Client: The target is a bacterial Ferritin/DPS domain-containing protein.

Target sequence: MNKKLTKSVNAYIANVGLGYIKLHNLHWNVVGSQFKAVHEYLESLYDSFADVLDESAEILKMCGEQPVASLKEYLALATISELPDKSIDQKKALQIALSDLETLRDQAAAVRTLANKDDVFGIANLMEDHIENYAKQIWFLRSMLA

Starting minibinder: DLKLSPAQKKVVEELIKVAEEAIEKRRGKKPEKPKIYLDSKDLVFVEFDDDTVIVIYLRGLMSVEKAAEIIRKNLDDGDVIFVPVKVEN

Co-folded model of the target and the binder:
């Protein structure tokens, strides 16, 4: 498989892996009048990130490639930022989640573009599935923030 | 009137220059002019002749300075670097 495509998927895996922990941070630390709803929604988001992470790593294995699989490698490749370990207002938490999902949606689109250039249809199709879910969650987040 | 605002163009041009300088330092000669294309209104691909690709997401939160640092440190042959940069209006 093309080295560029493998590196692109690994950069995406790293951001998803970092995002998984970041969504837990938001889930644990959110405060506000809608706490229960936001707390539970953020849980559903990081549960979906576990699936995204597993699917992305396994599709690399199916292609004979090696996924990044350690926190050290995730931190080394990630380009979204972490948050401090402290309470956060529910509106701010949702704004951060929205921004990160928009970033990941477009990163998945970039991976899809490189996969299509090389006719790696499995990776391209997987990114399309991930993009569809990101679009759904972005709609939910925008609706909650309206 | 095209696809990028003047502020967006400035960011893209700055990051291209950073990548060109990093490649030149590694290779000992300037790379050829990169192929640049938009995949969406916010996503710019910059492809160099050594298969290095910089993917610039224009609605991110990273400073241009931090994005430049990442490009300088992580650029290798056939690398794909995704930088989610903040563009100030």
């Amino acid at each position: 498989m093309n080295k560029k495509l493998t590196k692109s998927v690994n950069a995406y895996i790293a951001n998803v892996g970092l995002g998984y922990i970041k969504l837990h941070n938001l889930h644990w630390n959110v405060v506000g009048s809608q706490f229960k709803a936001v707390h539970e929604y953020l849980e559903s988001l990081y549960d979906s990130f576990a699936d995204v992470l597993d699917e992305s790593a396994e599709i690399l294995k199916m292609c004979g490639e090696q996924p990044v699989a350690s926190l050290k490698e995730y931190l080394a490749l990630a380009t979204i930022s972490e948050l401090p370990d402290k309470s956060i207002d529910q509106k701010k938490a949702l704004q951060i989640a929205l921004s990160d999902l928009e970033t990941l949606r477009d990163q998945a689109a970039a991976v899809r573009t490189l996969a299509n250039k090389d006719d790696v249809f499995g990776i391209a199709n997987l990114m399309e599935d991930h993009i569809e879910n990101y679009a759904k969650q972005i709609w939910f987040l925008r609706s909650m923030l309206a | 009137d095209l696809k990028l605002s003047p502020a967006q163009k400035k960011v893209v041009e700055e990051l291209i220059k950073v990548a060109e300088e990093a490649i030149e330092k590694r290779r000992g000669k300037k790379p050829e002019k990169p192929k640049i294309y938009l995949d969406s209104k916010d996503l710019v691909f910059v492809e160099f002749d050594d298969d290095t690709v910089i993917v610039i997401y224009l609605r991110g939160l990273m400073s241009v300075e931090k994005a430049a640092e990442i490009i300088r440190k992580n650029l290798d042959d056939g690398d794909v670097i995704f930088v989610p940069v903040k563009v100030e209006n």

Consultant: All structures here, and all verdicts on whether binding rises, falls or holds, are computed rather than measured.

Client: What does D42V+Y57E+P84E do? Binder D42 lies near the target's like-charged D106, Y57 rests on target T103 and D106, and P84 on target T79 and T103.

Consultant: It is predicted to be deleterious, and no reliable binding mode emerges. A glutamate beside target D106 may be repelled, though the substitutions cannot be separated.

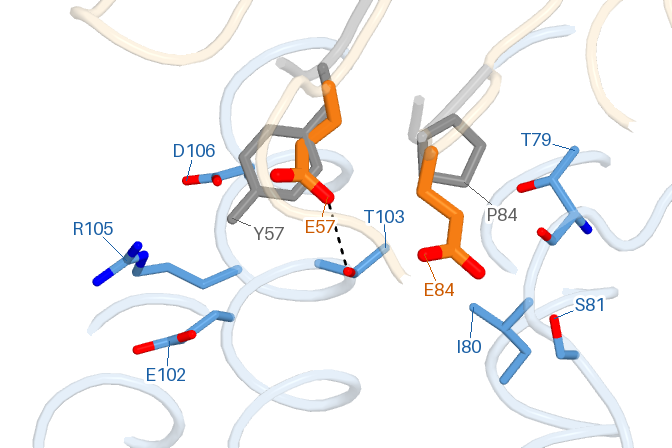
Y57E and P84E near target T79, T103 and D106, with old side chains gray, new ones orange and target residues blue. Only one of the repeated predictions is pictured each time, with dashes for its possible hydrogen bonds; only those that persist from model to model count as bonds in the text.

Client: And S40A, where the strand 1 serine grazes target D106?

Consultant: It scores about level with the start, which remains the running best. The serine seems to contribute little, but this design's placement is uncertain.

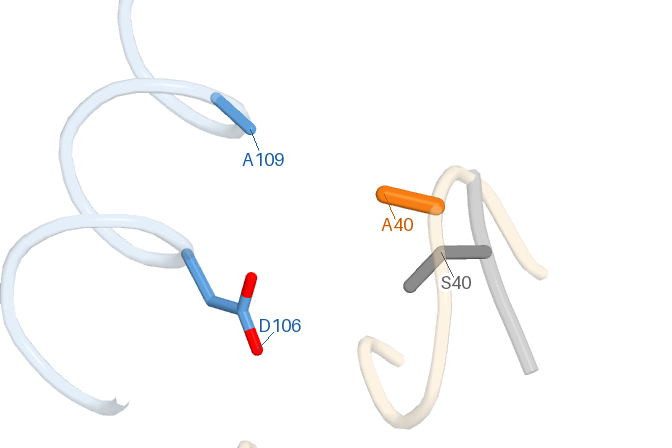
S40A near target D106 and A109.

Client: In strand 4, F82 lies against target T103 and Q107, and its backbone hydrogen-bonds to target T79. What about F82L?

Consultant: Computed binding goes down, with no dependable docking. Leucine is still hydrophobic, so the ring's size and flat shape probably matter.

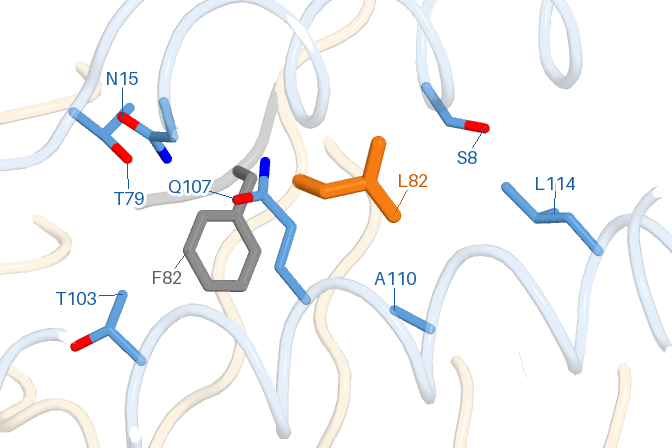
F82L with target T79, T103 and Q107.

Client: M62G removes a loop side chain that leans on target T79. Does that matter?

Consultant: It is predicted to be neutral and is not kept. That contact goes, as do those of V80 with target L114 and P84 with target T103, suggesting some tolerance at the edges.

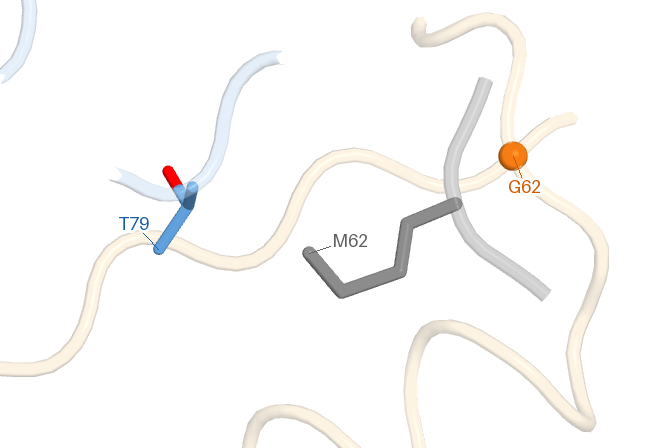
M62G beside target T79.

Client: How about E24K+T52V+Y57S? Only Y57, in strand 3, has steady target contacts, with T103 and D106.

Consultant: This design scores far above the start and becomes the running best. S57 sits against target D106 and hydrogen-bonds to it, while K24 and V52 stay off the interface. Binder L43 gains target A109, although E47 loses its salt bridge to target K117. A smaller residue at 57 may let the sheet settle closer, but the other substitutions could help through the fold.

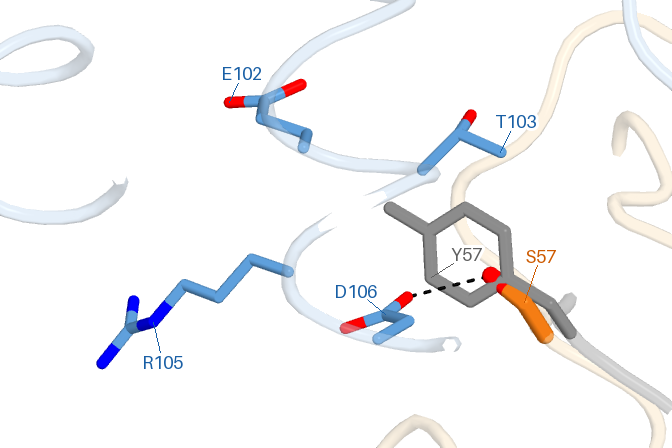
Y57S with target T103 and D106.

Client: F82 now touches target D106 too. What happens with F82S?

Consultant: Computed binding drops sharply, and the model cannot place the binder with confidence. Serine presumably leaves bare the stretch of helix that the ring covers.

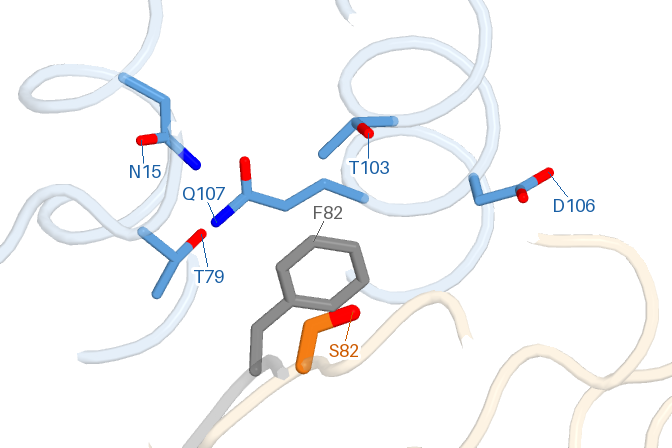
F82S with target T103, D106 and Q107.

Client: What of F45I+D77R+F82H? F45 covers target A110, T113 and L114, D77 hydrogen-bonds through backbone to target K3 and K7, and F82 holds its usual patch.

Consultant: It is much less likely to bind, by the model. I45 misses target L114, R77 only brushes K7, and H82 loses D106. Binder L43 also leaves target A109 and A110. Thinner hydrophobic packing is a plausible cause.

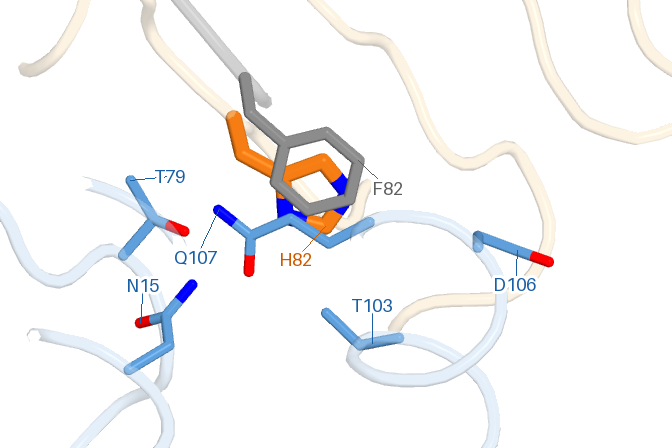
F82H with target T79, T103, D106 and Q107.

Client: And S57N+V80N+P84H? S57 bonds to target D106, V80 nestles among target K4, S8 and L114, and P84 meets target T103.

Consultant: It scores far below the running best, without a trustworthy pose. Burying a polar amide in valine's place could be costly, though any of the three may be responsible.

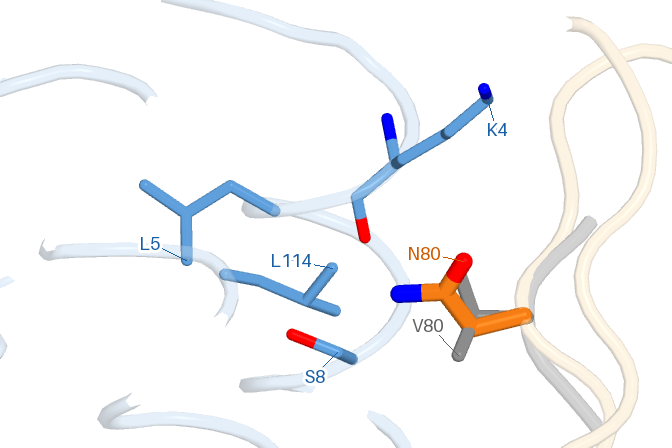
V80N, laid onto the earlier design's pose, with target K4, S8 and L114.

Client: Consider Y37A+L43D+F82I. Y37 hydrogen-bonds to target K117, L43 lies on target D106, A109 and A110, and F82 spans target T103, D106 and Q107.

Consultant: The prediction is strongly deleterious, and the binding mode is unresolved. Two aromatic rings disappear and an acid is introduced where leucine meets target D106, all possible liabilities.

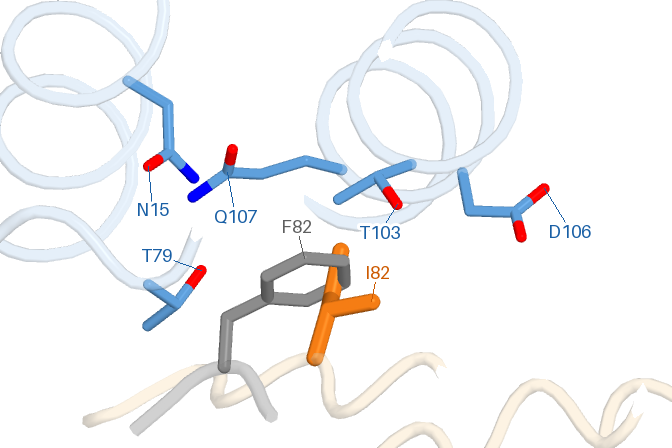
F82I with target T103, D106 and Q107.

Client: What about D50Y, in a loop whose backbone bonds to target K4?

Consultant: Computed binding holds steady, so the running best stays. Y50 keeps the bond, which needs no particular side chain. Binder E47 swaps target K4 for K117 as its salt-bridge partner, and D77 loses its backbone bonds.

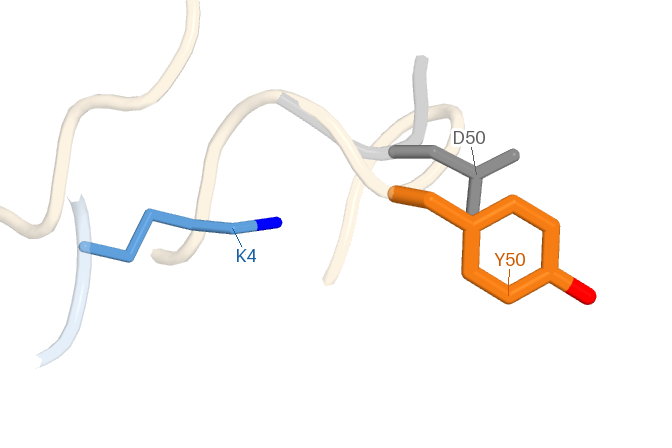
D50Y beside target K4.

Client: And G78E? This loop glycine skims target K3, K4 and K7.

Consultant: It is predicted to be beneficial and is carried forward. E78 makes a backbone hydrogen bond with target K7, and binder D76 forms a salt bridge to that lysine, while D77 and F82 lose backbone bonds. Extra negative charge probably suits this lysine-rich patch, although E78 forms no salt bridge itself.

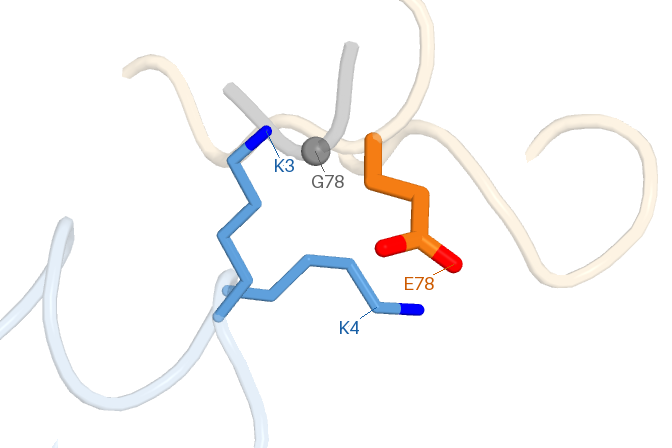
G78E near target K3 and K4.

Client: How does D42S+R59E+E78K fare? D42 grazes target D106. R59 touches target E102, pairs with D106 and lies near the like-charged R142. E78 bonds to target K7.

Consultant: Computed binding falls steeply. S42 hydrogen-bonds to target D106 and E59 pairs with target R105, but E59 also faces the acidic E102 and D106. K78 hardly reaches target K4, and binder D76 loses its bridge. Both charge reversals plausibly bring repulsion.

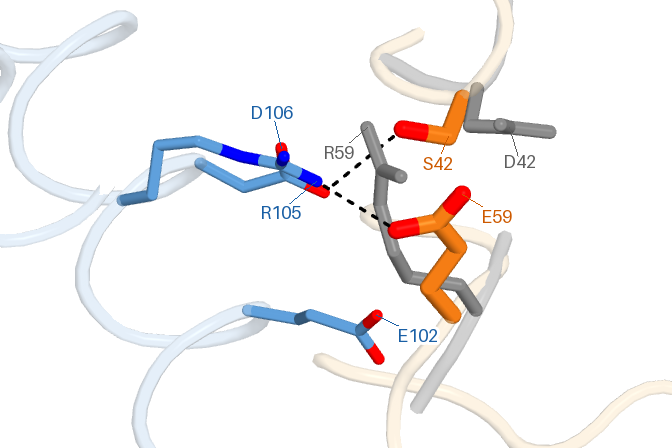
R59E and D42S with target E102, R105 and D106.

Client: What about E78Q+V80P+F82H? These positions contact, respectively, target K7, the K4, S8 and L114 cluster, and the patch around Q107.

Consultant: The design is far less likely to bind, by the model, and finds no convincing position. Proline may distort strand 4, compounding the loss of the phenylalanine and the negative charge.

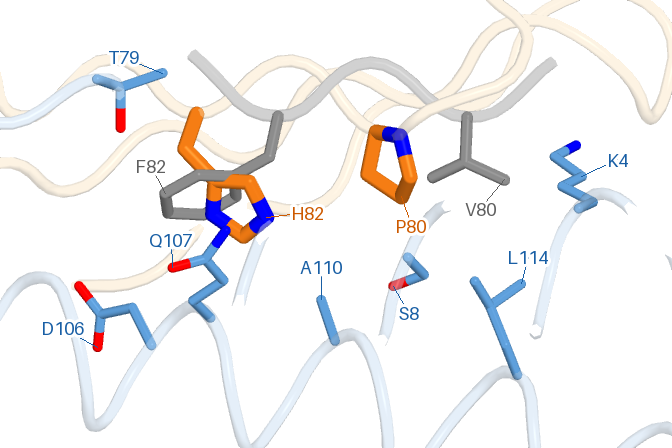
F82H and V80P with target K4, S8, Q107 and L114.

Client: And R59N+E78Y+F82Q, replacing the salt bridge to target D106, the residue bonded to K7 and the ring over T103, D106 and Q107?

Consultant: It scores well below the running best, a large loss. N59 only skirts target R105 and D106, Y78 rests on K3 and K4, and Q82 keeps just Q107. Binder M62 and P84 both leave target T79, so that side may be loosening.

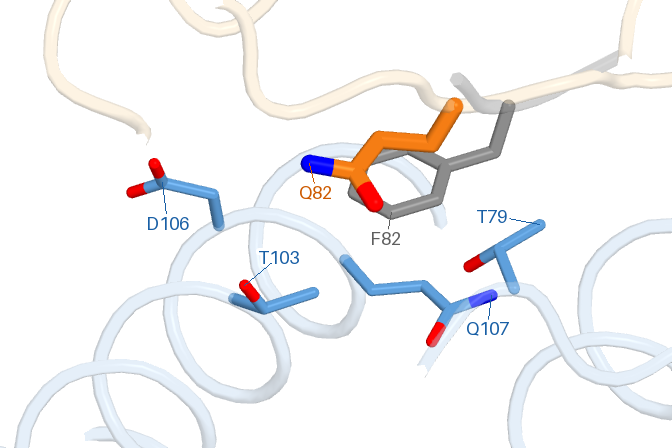
F82Q with target T103, D106 and Q107.

Client: What does K9E+D39E+S57A give? Binder K9 has no lasting target contact, D39 hydrogen-bonds to target T113, and S57 to target D106.

Consultant: Computed binding goes up, making this the running best. E39 keeps the bond and also packs against target T113, while E9 stays off the interface. A57 touches target D106 without a hydrogen bond, which suggests that smallness matters more there than the hydroxyl. No single substitution can take the credit.

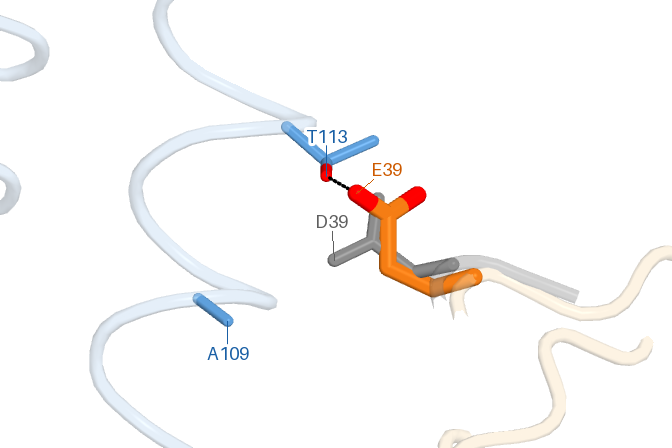
D39E with target A109 and T113.

Client: R59 now sits near the target's positive R105 and R142. What about R59Y?

Consultant: It is predicted to be strongly deleterious. Y59 lies against target E102 and the like-charge contacts vanish, so the contacts don't explain the loss. Perhaps arginine's attraction to the nearby target acids outweighs the repulsion.

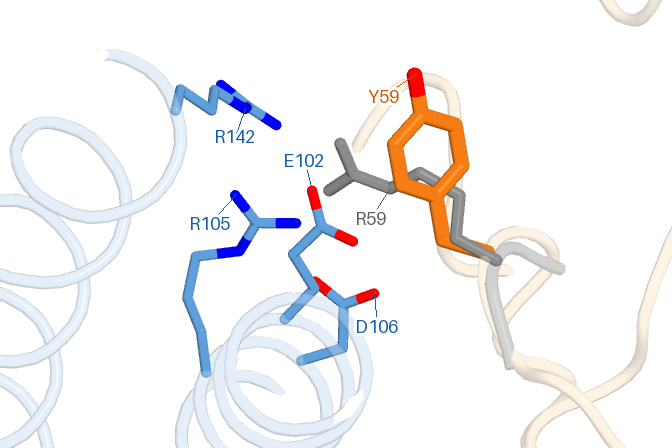
R59Y among target E102, R105, D106 and R142.

Client: And E39T+D51K+P84Y? E39 bonds to target T113, D51 bonds through backbone to target K4, and P84 sits on target T79 and T103.

Consultant: It scores far below the running best. Y84 adds packing on target I80 and a hydrogen bond to T79's backbone, but T39 and K51 scarcely reach their partners. The shorter reach at 39 and a lysine facing a lysine may outweigh those additions.

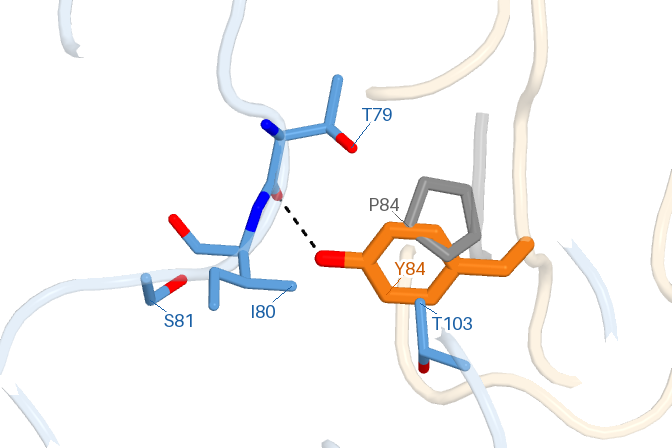
P84Y with target T79, I80 and T103.

Client: What about M62E+E78P+F82I? M62 touches target T79, E78 now grazes target K3 and K4, and F82 covers target T103, D106 and Q107.

Consultant: Computed binding goes down greatly, with no settled pose. This fits the other replacements of F82, though the new loop residues may contribute.

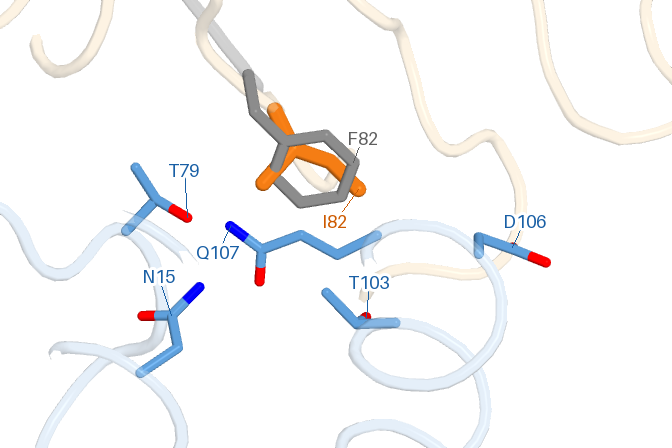
F82I near target T79, T103, D106 and Q107.

Client: Which design is best overall?

Consultant: The one carrying K9E+E24K+D39E+T52V+Y57A+G78E. It scores far above the start, with a confidently predicted interface.

Its sequence is: DLKLSPAQEKVVEELIKVAEEAIKKRRGKKPEKPKIYLESKDLVFVEFDDDVVIVIALRGLMSVEKAAEIIRKNLDDEDVIFVPVKVEN

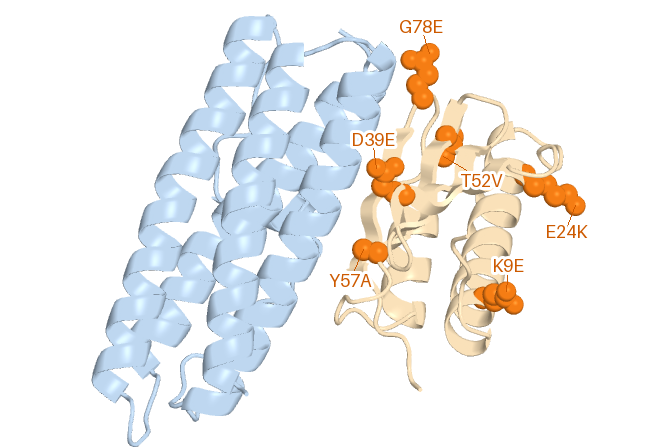
The final complex, target pale blue and binder pale orange, with side chains that differ from the start as orange spheres.

Client: So what does this target want from a binder?

Consultant: The predictions favor a sheet laid across the target's helices, with phenylalanine at binder 82 over target T103, D106 and Q107. Every design replacing it scores lower, including two single substitutions. They also favor arginine at 59 and acidic residues near target K3, K4 and K7, notably E78.

On evidence from combined substitutions only, they favor a small residue at 57 against target D106, an acid at 39 reaching T113, and hydrophobic L43, F45, V80 and P84. Binder positions 40, 50 and 62 appear more tolerant.

The changes to avoid, by the model, are losing the ring at 82 or the arginine at 59 and, less certainly, adding acids that face target D106, positive charges beside the target's lysines, or polar residues or proline at 80.